Minibinder replacements against a gammaproteobacterial kinase/pyrophosphorylase

The target was a kinase/pyrophosphorylase from Gammaproteobacteria, possibly a single domain of it: MKRTAFFISDGTGLTAETLGHSLLAQLENITFTKLTCPYIETAEKARAMVQQINTAAEKDGGRPIIFDTLVNQEIRDILAESNGFM

The starting minibinder was: SNATPTVPAPKNEASLFRVLRRILPFLRRAVREDEEAPEPLPGYIIVHLGFPPGPPTEADVLRLMLRNARRIVRFLRAQ

All structures and binding effects described here were predicted by computer, not measured.

The first mutant combined L to Q at position 16, L to A at position 27 and L to T at position 49, and computed binding went down sharply. In the starting design, binder L16 had rested on target L19, binder L27 on target L23 and Q26, and binder L49 on target L19 and F67. The mutant could not be placed reliably. Stripping three leucines from a largely hydrophobic surface was the likely cause, though their shares could not be separated.

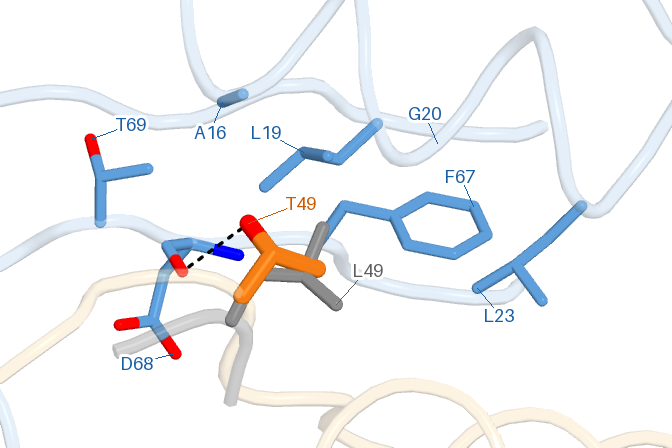
L to T at position 49 near target L19, F67 and D68, with the old side chain gray, the new one orange and target residues blue. Here and below, any dashes link polar atoms that lie close in one sampled model; the text counts only contacts that most of the models share.

Replacing P with G at position 38, G with D at position 54 and M with I at position 65 was computed to be strongly favorable. The first two sat in loops and made no lasting target contact. In the second helix, binder M65 had touched target L19 and L23, whereas the shorter, branched isoleucine met T18 and L19. The binder shifted, bringing its L20, I23 and L24 against target L23 while its L16 and L20 left target L19. This repacking may explain the gain, but no single replacement could be credited. The mutant became the parent, the design on which further replacements were made.

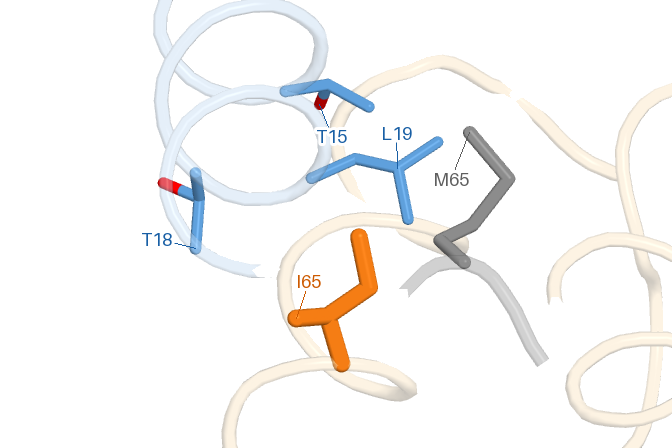
M to I at position 65 near target T15, T18 and L19, with the old binder laid onto the new pose.

With E to Q at position 58, computed binding went down. Binder E58, in the second helix, had hydrogen-bonded to target S9, T15 and T69 while lying near the like-charged D10. Glutamine kept those bonds and added bonds to target D10 and the T69 backbone. These contacts did not explain the loss, and the parent was kept.

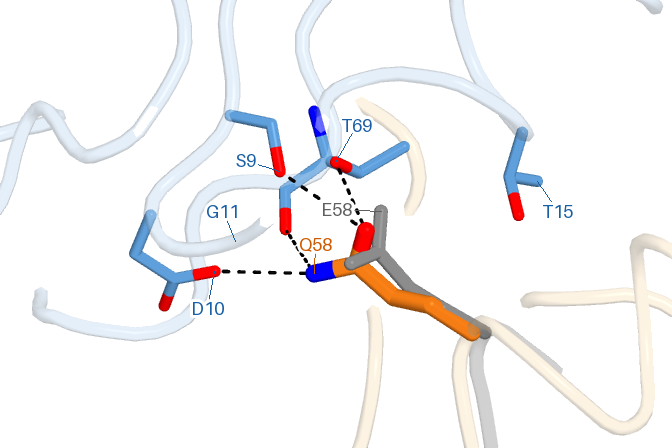
E to Q at position 58 among target S9, D10, T15 and T69.

L to R at position 49 was computed to be very unfavorable. Binder L49, on the strand that paired with the target, had shared backbone hydrogen bonds with target D68 and leaned on T69. No dependable pose emerged with arginine, whose long, charged side chain probably fitted poorly there.

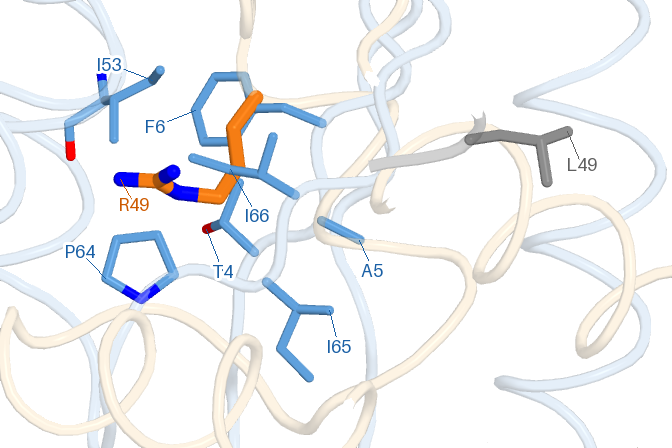
L to R at position 49, laid onto the parent's pose, with target F6, I65 and I66 among the residues drawn.

The next mutant carried D to G at position 34, L to A at position 41 and L to V at position 62, and computed binding fell steeply. Binder D34 had formed salt bridges from the first helix to target R3 and R63, and glycine lost them. Alanine at loop position 41 only grazed target R63, where leucine had rested. Binder V62 lost the leucine's contact with target L14 and T18, and the pose moved. Any of these losses could have contributed.

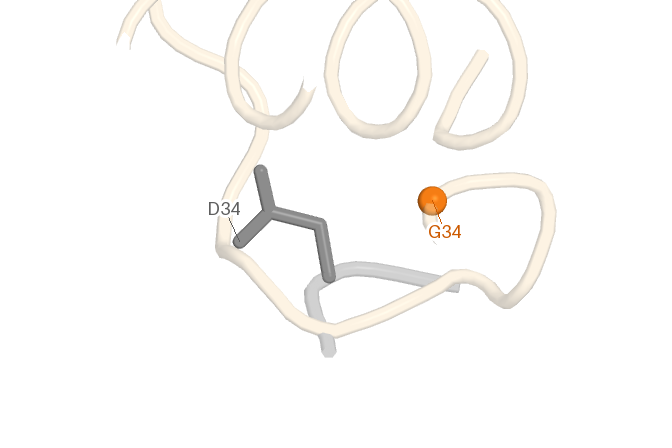
D to G at position 34, with the old binder laid onto the new pose and no target residue close enough to draw.

Computed binding also dropped heavily with A to V at position 30, Y to N at position 44 and L to A at position 66. Binder A30 had bonded through its backbone to target R63, and binder L66 had only brushed target T18. Binder Y44, on the pairing strand, had lain against target I53, P64, I66 and L79 and hydrogen-bonded to N54. The mutant's placement was uncertain. Losing that broad ring was a plausible cause, though it was not isolated.

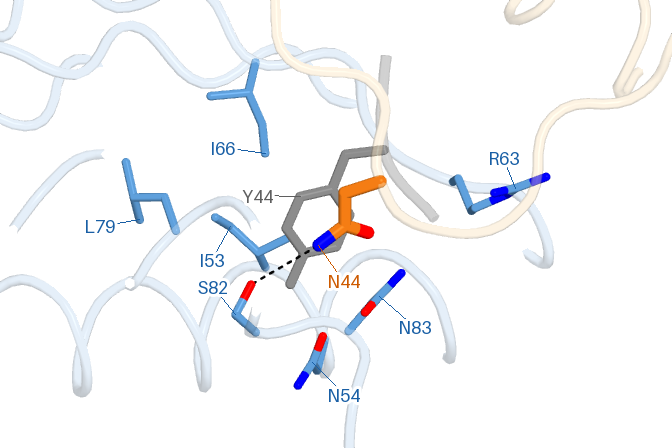
Y to N at position 44 near target I53, N54, I66 and L79.

On its own, L to V at position 62 was computed to be strongly unfavorable. In the second helix, valine still reached target L14 but no longer T18, and nearby binder E58 lost its hydrogen bond to target T69 while gaining one to T12. Leucine's extra length seemed necessary to span this patch, and its loss might account for much of the earlier drop involving V62.

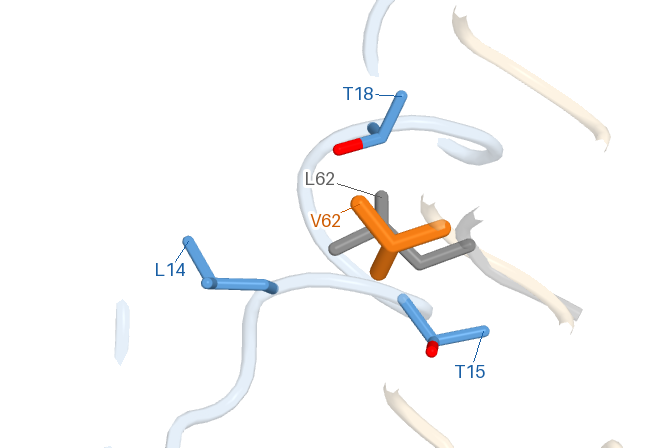
L to V at position 62 beside target L14, T15 and T18.

Y to R at position 44, E to Q at position 58 and V to R at position 73 together sent computed binding far down. Binder V73 had made no lasting target contact, and Q58 had already been unfavorable alone. With no trustworthy pose to inspect, a charge replacing the binder's ring beside target I53, I66 and L79 could only be suspected of adding to the damage.

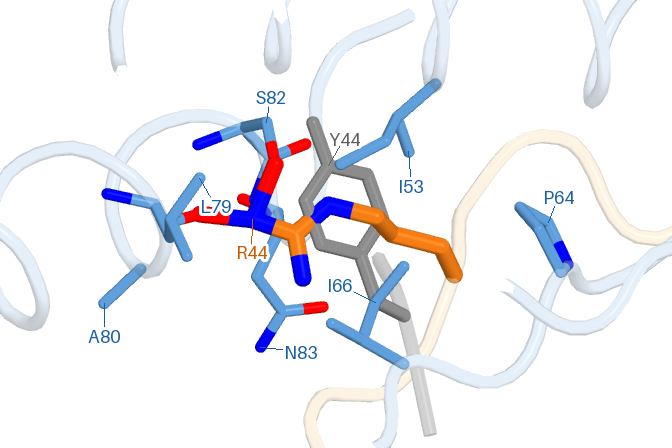
Y to R at position 44 near target I53, P64, I66 and L79.

A mutant with L to H at position 24, V to I at position 31 and E to A at position 58 was computed to be very unfavorable. In the first helix, binder L24 had touched target L23 and Q26, and binder V31 had touched target I30. No clear pose was found. Histidine is more polar than leucine and alanine lacks glutamate's side-chain hydrogen bonds, so either might have been responsible.

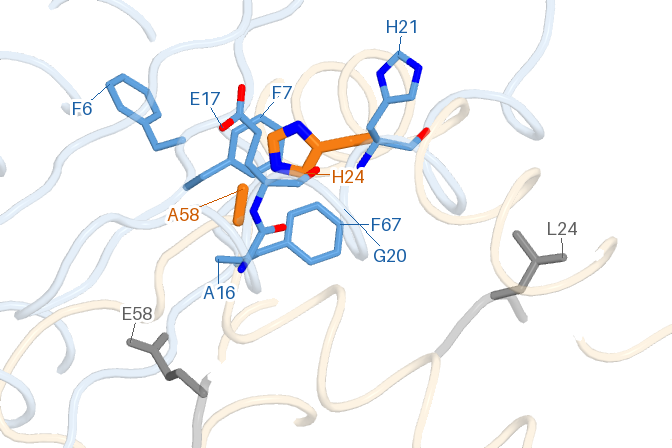
E to A at position 58 and L to H at position 24, laid onto the parent's pose, with target F6, A16, H21 and F67 among the residues drawn.

After L to M at position 20, computed binding went down a long way. Both side chains met target L23 from the first helix, but the pose shifted: binder Y44, I46 and E58 lost packing against target L79, N83 and T69, respectively. Shape therefore seemed to matter here as well as hydrophobicity.

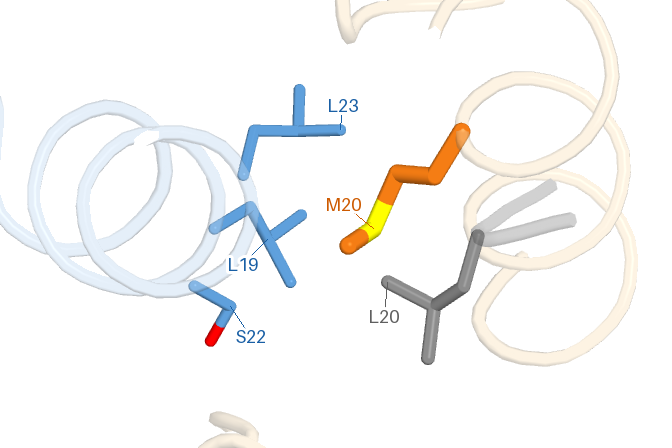
L to M at position 20 beside target L19, S22 and L23.

L to K at position 27 lowered computed binding severely. Binder L27 had nestled against target L27 and F67, and the lysine mutant could not be positioned with confidence. Burying a charge among these nonpolar side chains was probably too costly.

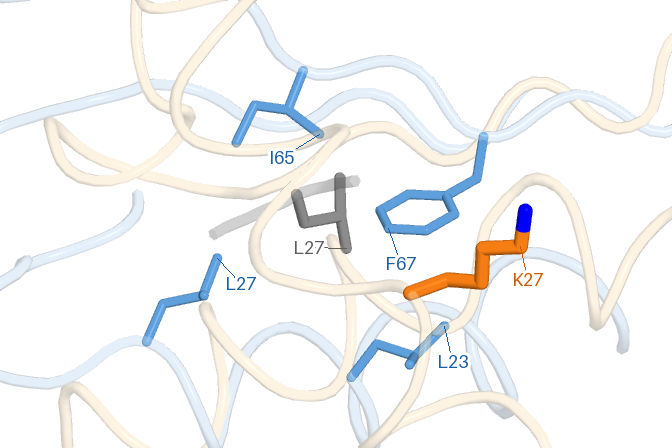
L to K at position 27, laid onto the parent's pose, near target L23, L27, I65 and F67.

The combination of R to G at position 28, E to Q at position 33 and Y to F at position 44 was computed to be strongly unfavorable. Binder R28 had only skimmed target Q26 and L27, but glycine can destabilize a helix. Glutamine removed the charge behind binder E33's salt bridge to target R63, and phenylalanine removed the hydroxyl of binder Y44. The pose was unresolved, as was the cause.

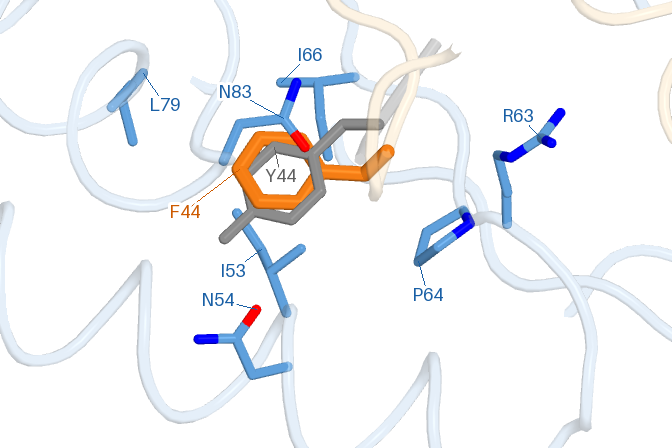
Y to F at position 44 near target I53, N54, I66 and L79.

With P to L at position 5, computed binding went up. Neither residue, in the binder's first strand, made steady contact with the target. Binder Y44 lost contact with target N83, and binder I46 with target L79, so the contacts offered no explanation for the gain. This mutant became the new parent.

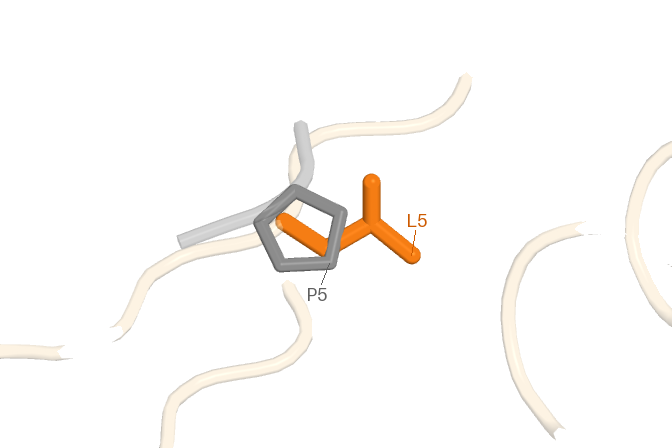
P to L at position 5, with no target residue close enough to draw.

A to W at position 30, I to Y at position 45 and I to N at position 72 brought computed binding down sharply. Binder W30 spread across target R3, L27, I30, F32, R63 and I65, but binder V31 lost target I30 and binder D34 lost part of its hold on R63. Binder Y45 kept the strand pairing without isoleucine's contact to target I65, and binder N72 lost a faint touch on target S22. The tryptophan may have crowded its neighbors, though the other replacements could also have hurt.

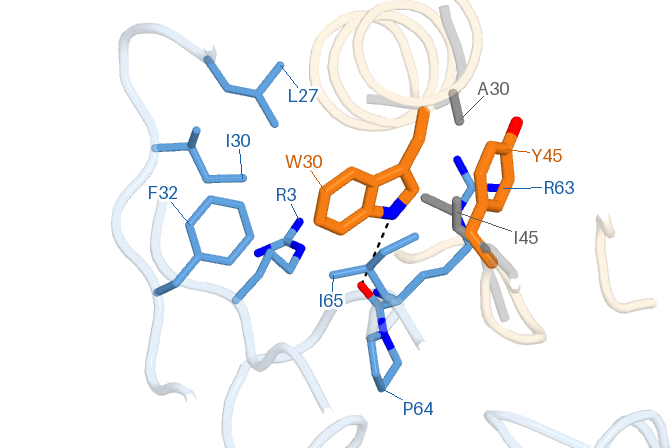
A to W at position 30 and I to Y at position 45 near target R3, I30, F32, R63 and I65.

E to R at position 35 left computed binding about the same. Glutamate, in the first helix, had scarcely reached target M1, while arginine hydrogen-bonded to the backbone of target E28. This peripheral site apparently tolerated either charge, and the replacement was not kept.

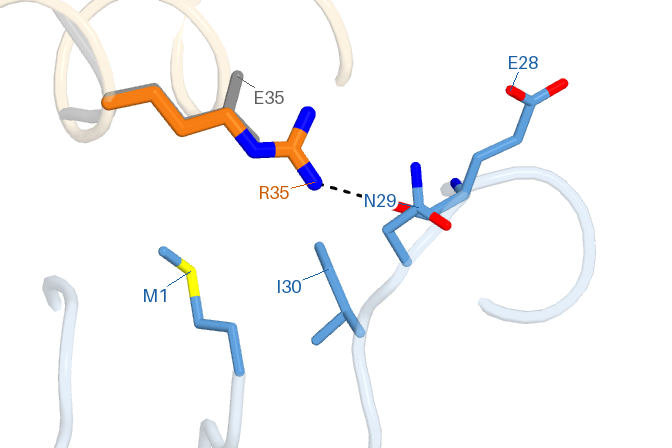
E to R at position 35 near target M1, E28 and I30.

Computed binding fell far with I to Y at position 23, D to E at position 34 and E to Y at position 58. Binder Y23 reached target L19 as well as L23, while binder L20 lost target L23 and binder L49 lost target L19. Binder E34 preserved the salt bridges to target R3 and R63, but binder Y58 gave up the hydrogen bonds to target S9 and T69. The bulky tyrosines were the likelier causes.

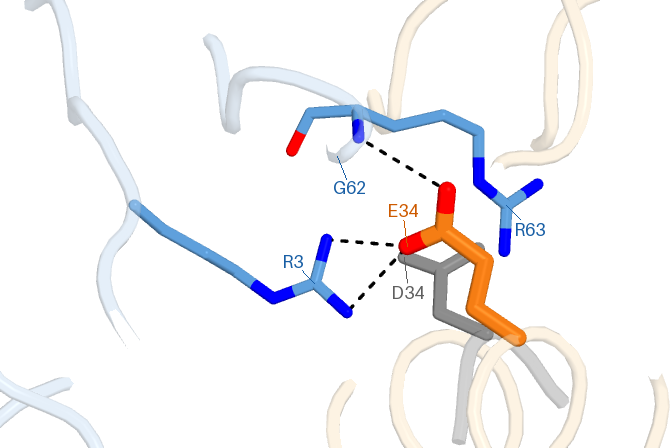
D to E at position 34 beside target R3, G62 and R63.

Combining D to E at position 34, L to V at position 49 and I to Q at position 65 left computed binding essentially unchanged. Binder E34 again kept both salt bridges. Binder V49 held its backbone pairing with target D68 but no longer touched L19 or T69. Binder Q65 lay against target T18 and L19 and hydrogen-bonded to the backbone of T15 and L19. Each replacement may have been tolerated, or gains may have offset losses. The parent stayed.

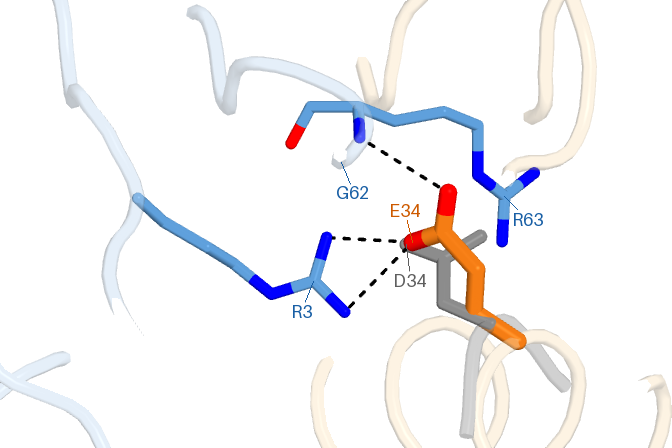
D to E at position 34 with target R3, G62 and R63.

L to F at position 27, R to Q at position 28 and L to D at position 76 were together computed to be unfavorable. Binder F27 kept target L27 and F67 and added L23, L24 and I65, while binder position 28 stayed marginal. In the second helix, binder L76 had covered target S22, L23 and Q26, but aspartate merely grazed Q26. That loss may have outweighed any benefit from the ring.

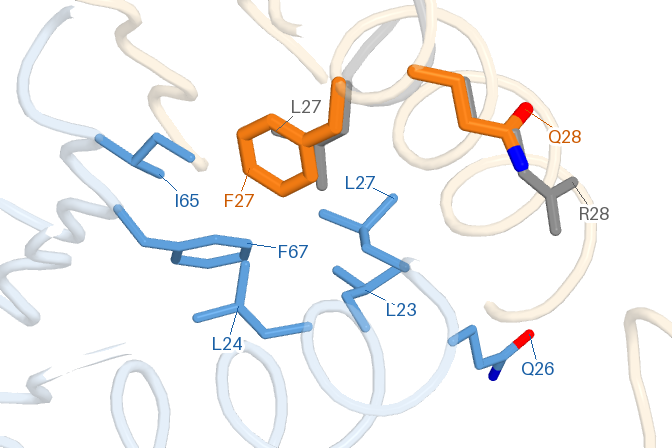
L to F at position 27 and R to Q at position 28 near target L23, Q26, L27 and F67.

Made alone, Y to F at position 44 was computed to be roughly neutral and was not kept. The ring still sat against target I53, P64, I66 and L79, although the hydrogen bonds to N54 and S82 were gone. The hydroxyl thus seemed dispensable, pointing to G28 or Q33 as the trouble in the earlier F44 mutant.

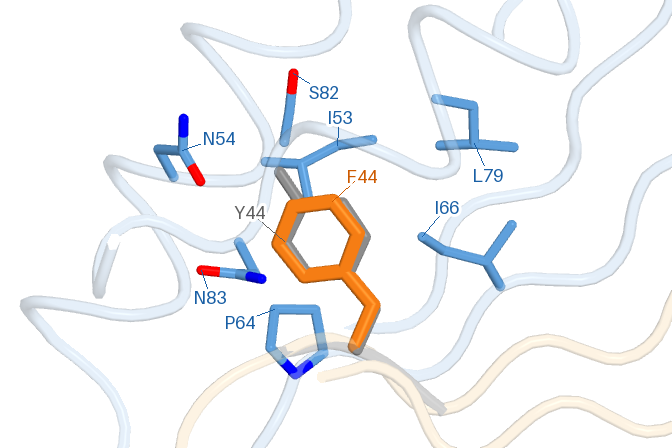
Y to F at position 44 among target I53, N54, I66, L79 and S82.

The best design carried P to L at position 5, P to G at position 38, G to D at position 54 and M to I at position 65. Its computed binding was far above that of the starting design, and its interface was predicted with confidence.

Its sequence was: SNATLTVPAPKNEASLFRVLRRILPFLRRAVREDEEAGEPLPGYIIVHLGFPPDPPTEADVLRLILRNARRIVRFLRAQ

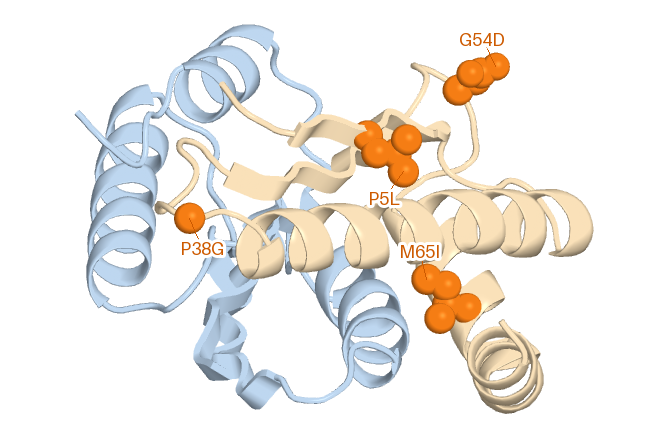
The whole final complex, with the target pale blue, the binder pale orange and side chains that differ from the start as orange spheres.

The predictions favored a binder whose strand at positions 44 to 49 paired with the backbone of target P64, I66 and D68, with an aromatic ring at 44 and a nonpolar residue at 49. Alongside it, aliphatic side chains at binder positions 20, 23, 24, 27, 65 and 76 covered target L19, L23, L27 and F67, although glutamine at 65 was tolerated in one combination. Leucine was preferred over methionine at binder position 20, and over valine at 62, where it spanned target L14 and T18.

At the edges, the predictions favored an acid at binder position 34 facing target R3 and R63, and glutamate at 58 beside target S9 and T69. They argued against positive charges at binder positions 27 and 49 and, less certainly, against added bulk at 23 and 30 or an acid at 76. Extra contacts were no guarantee of better computed binding.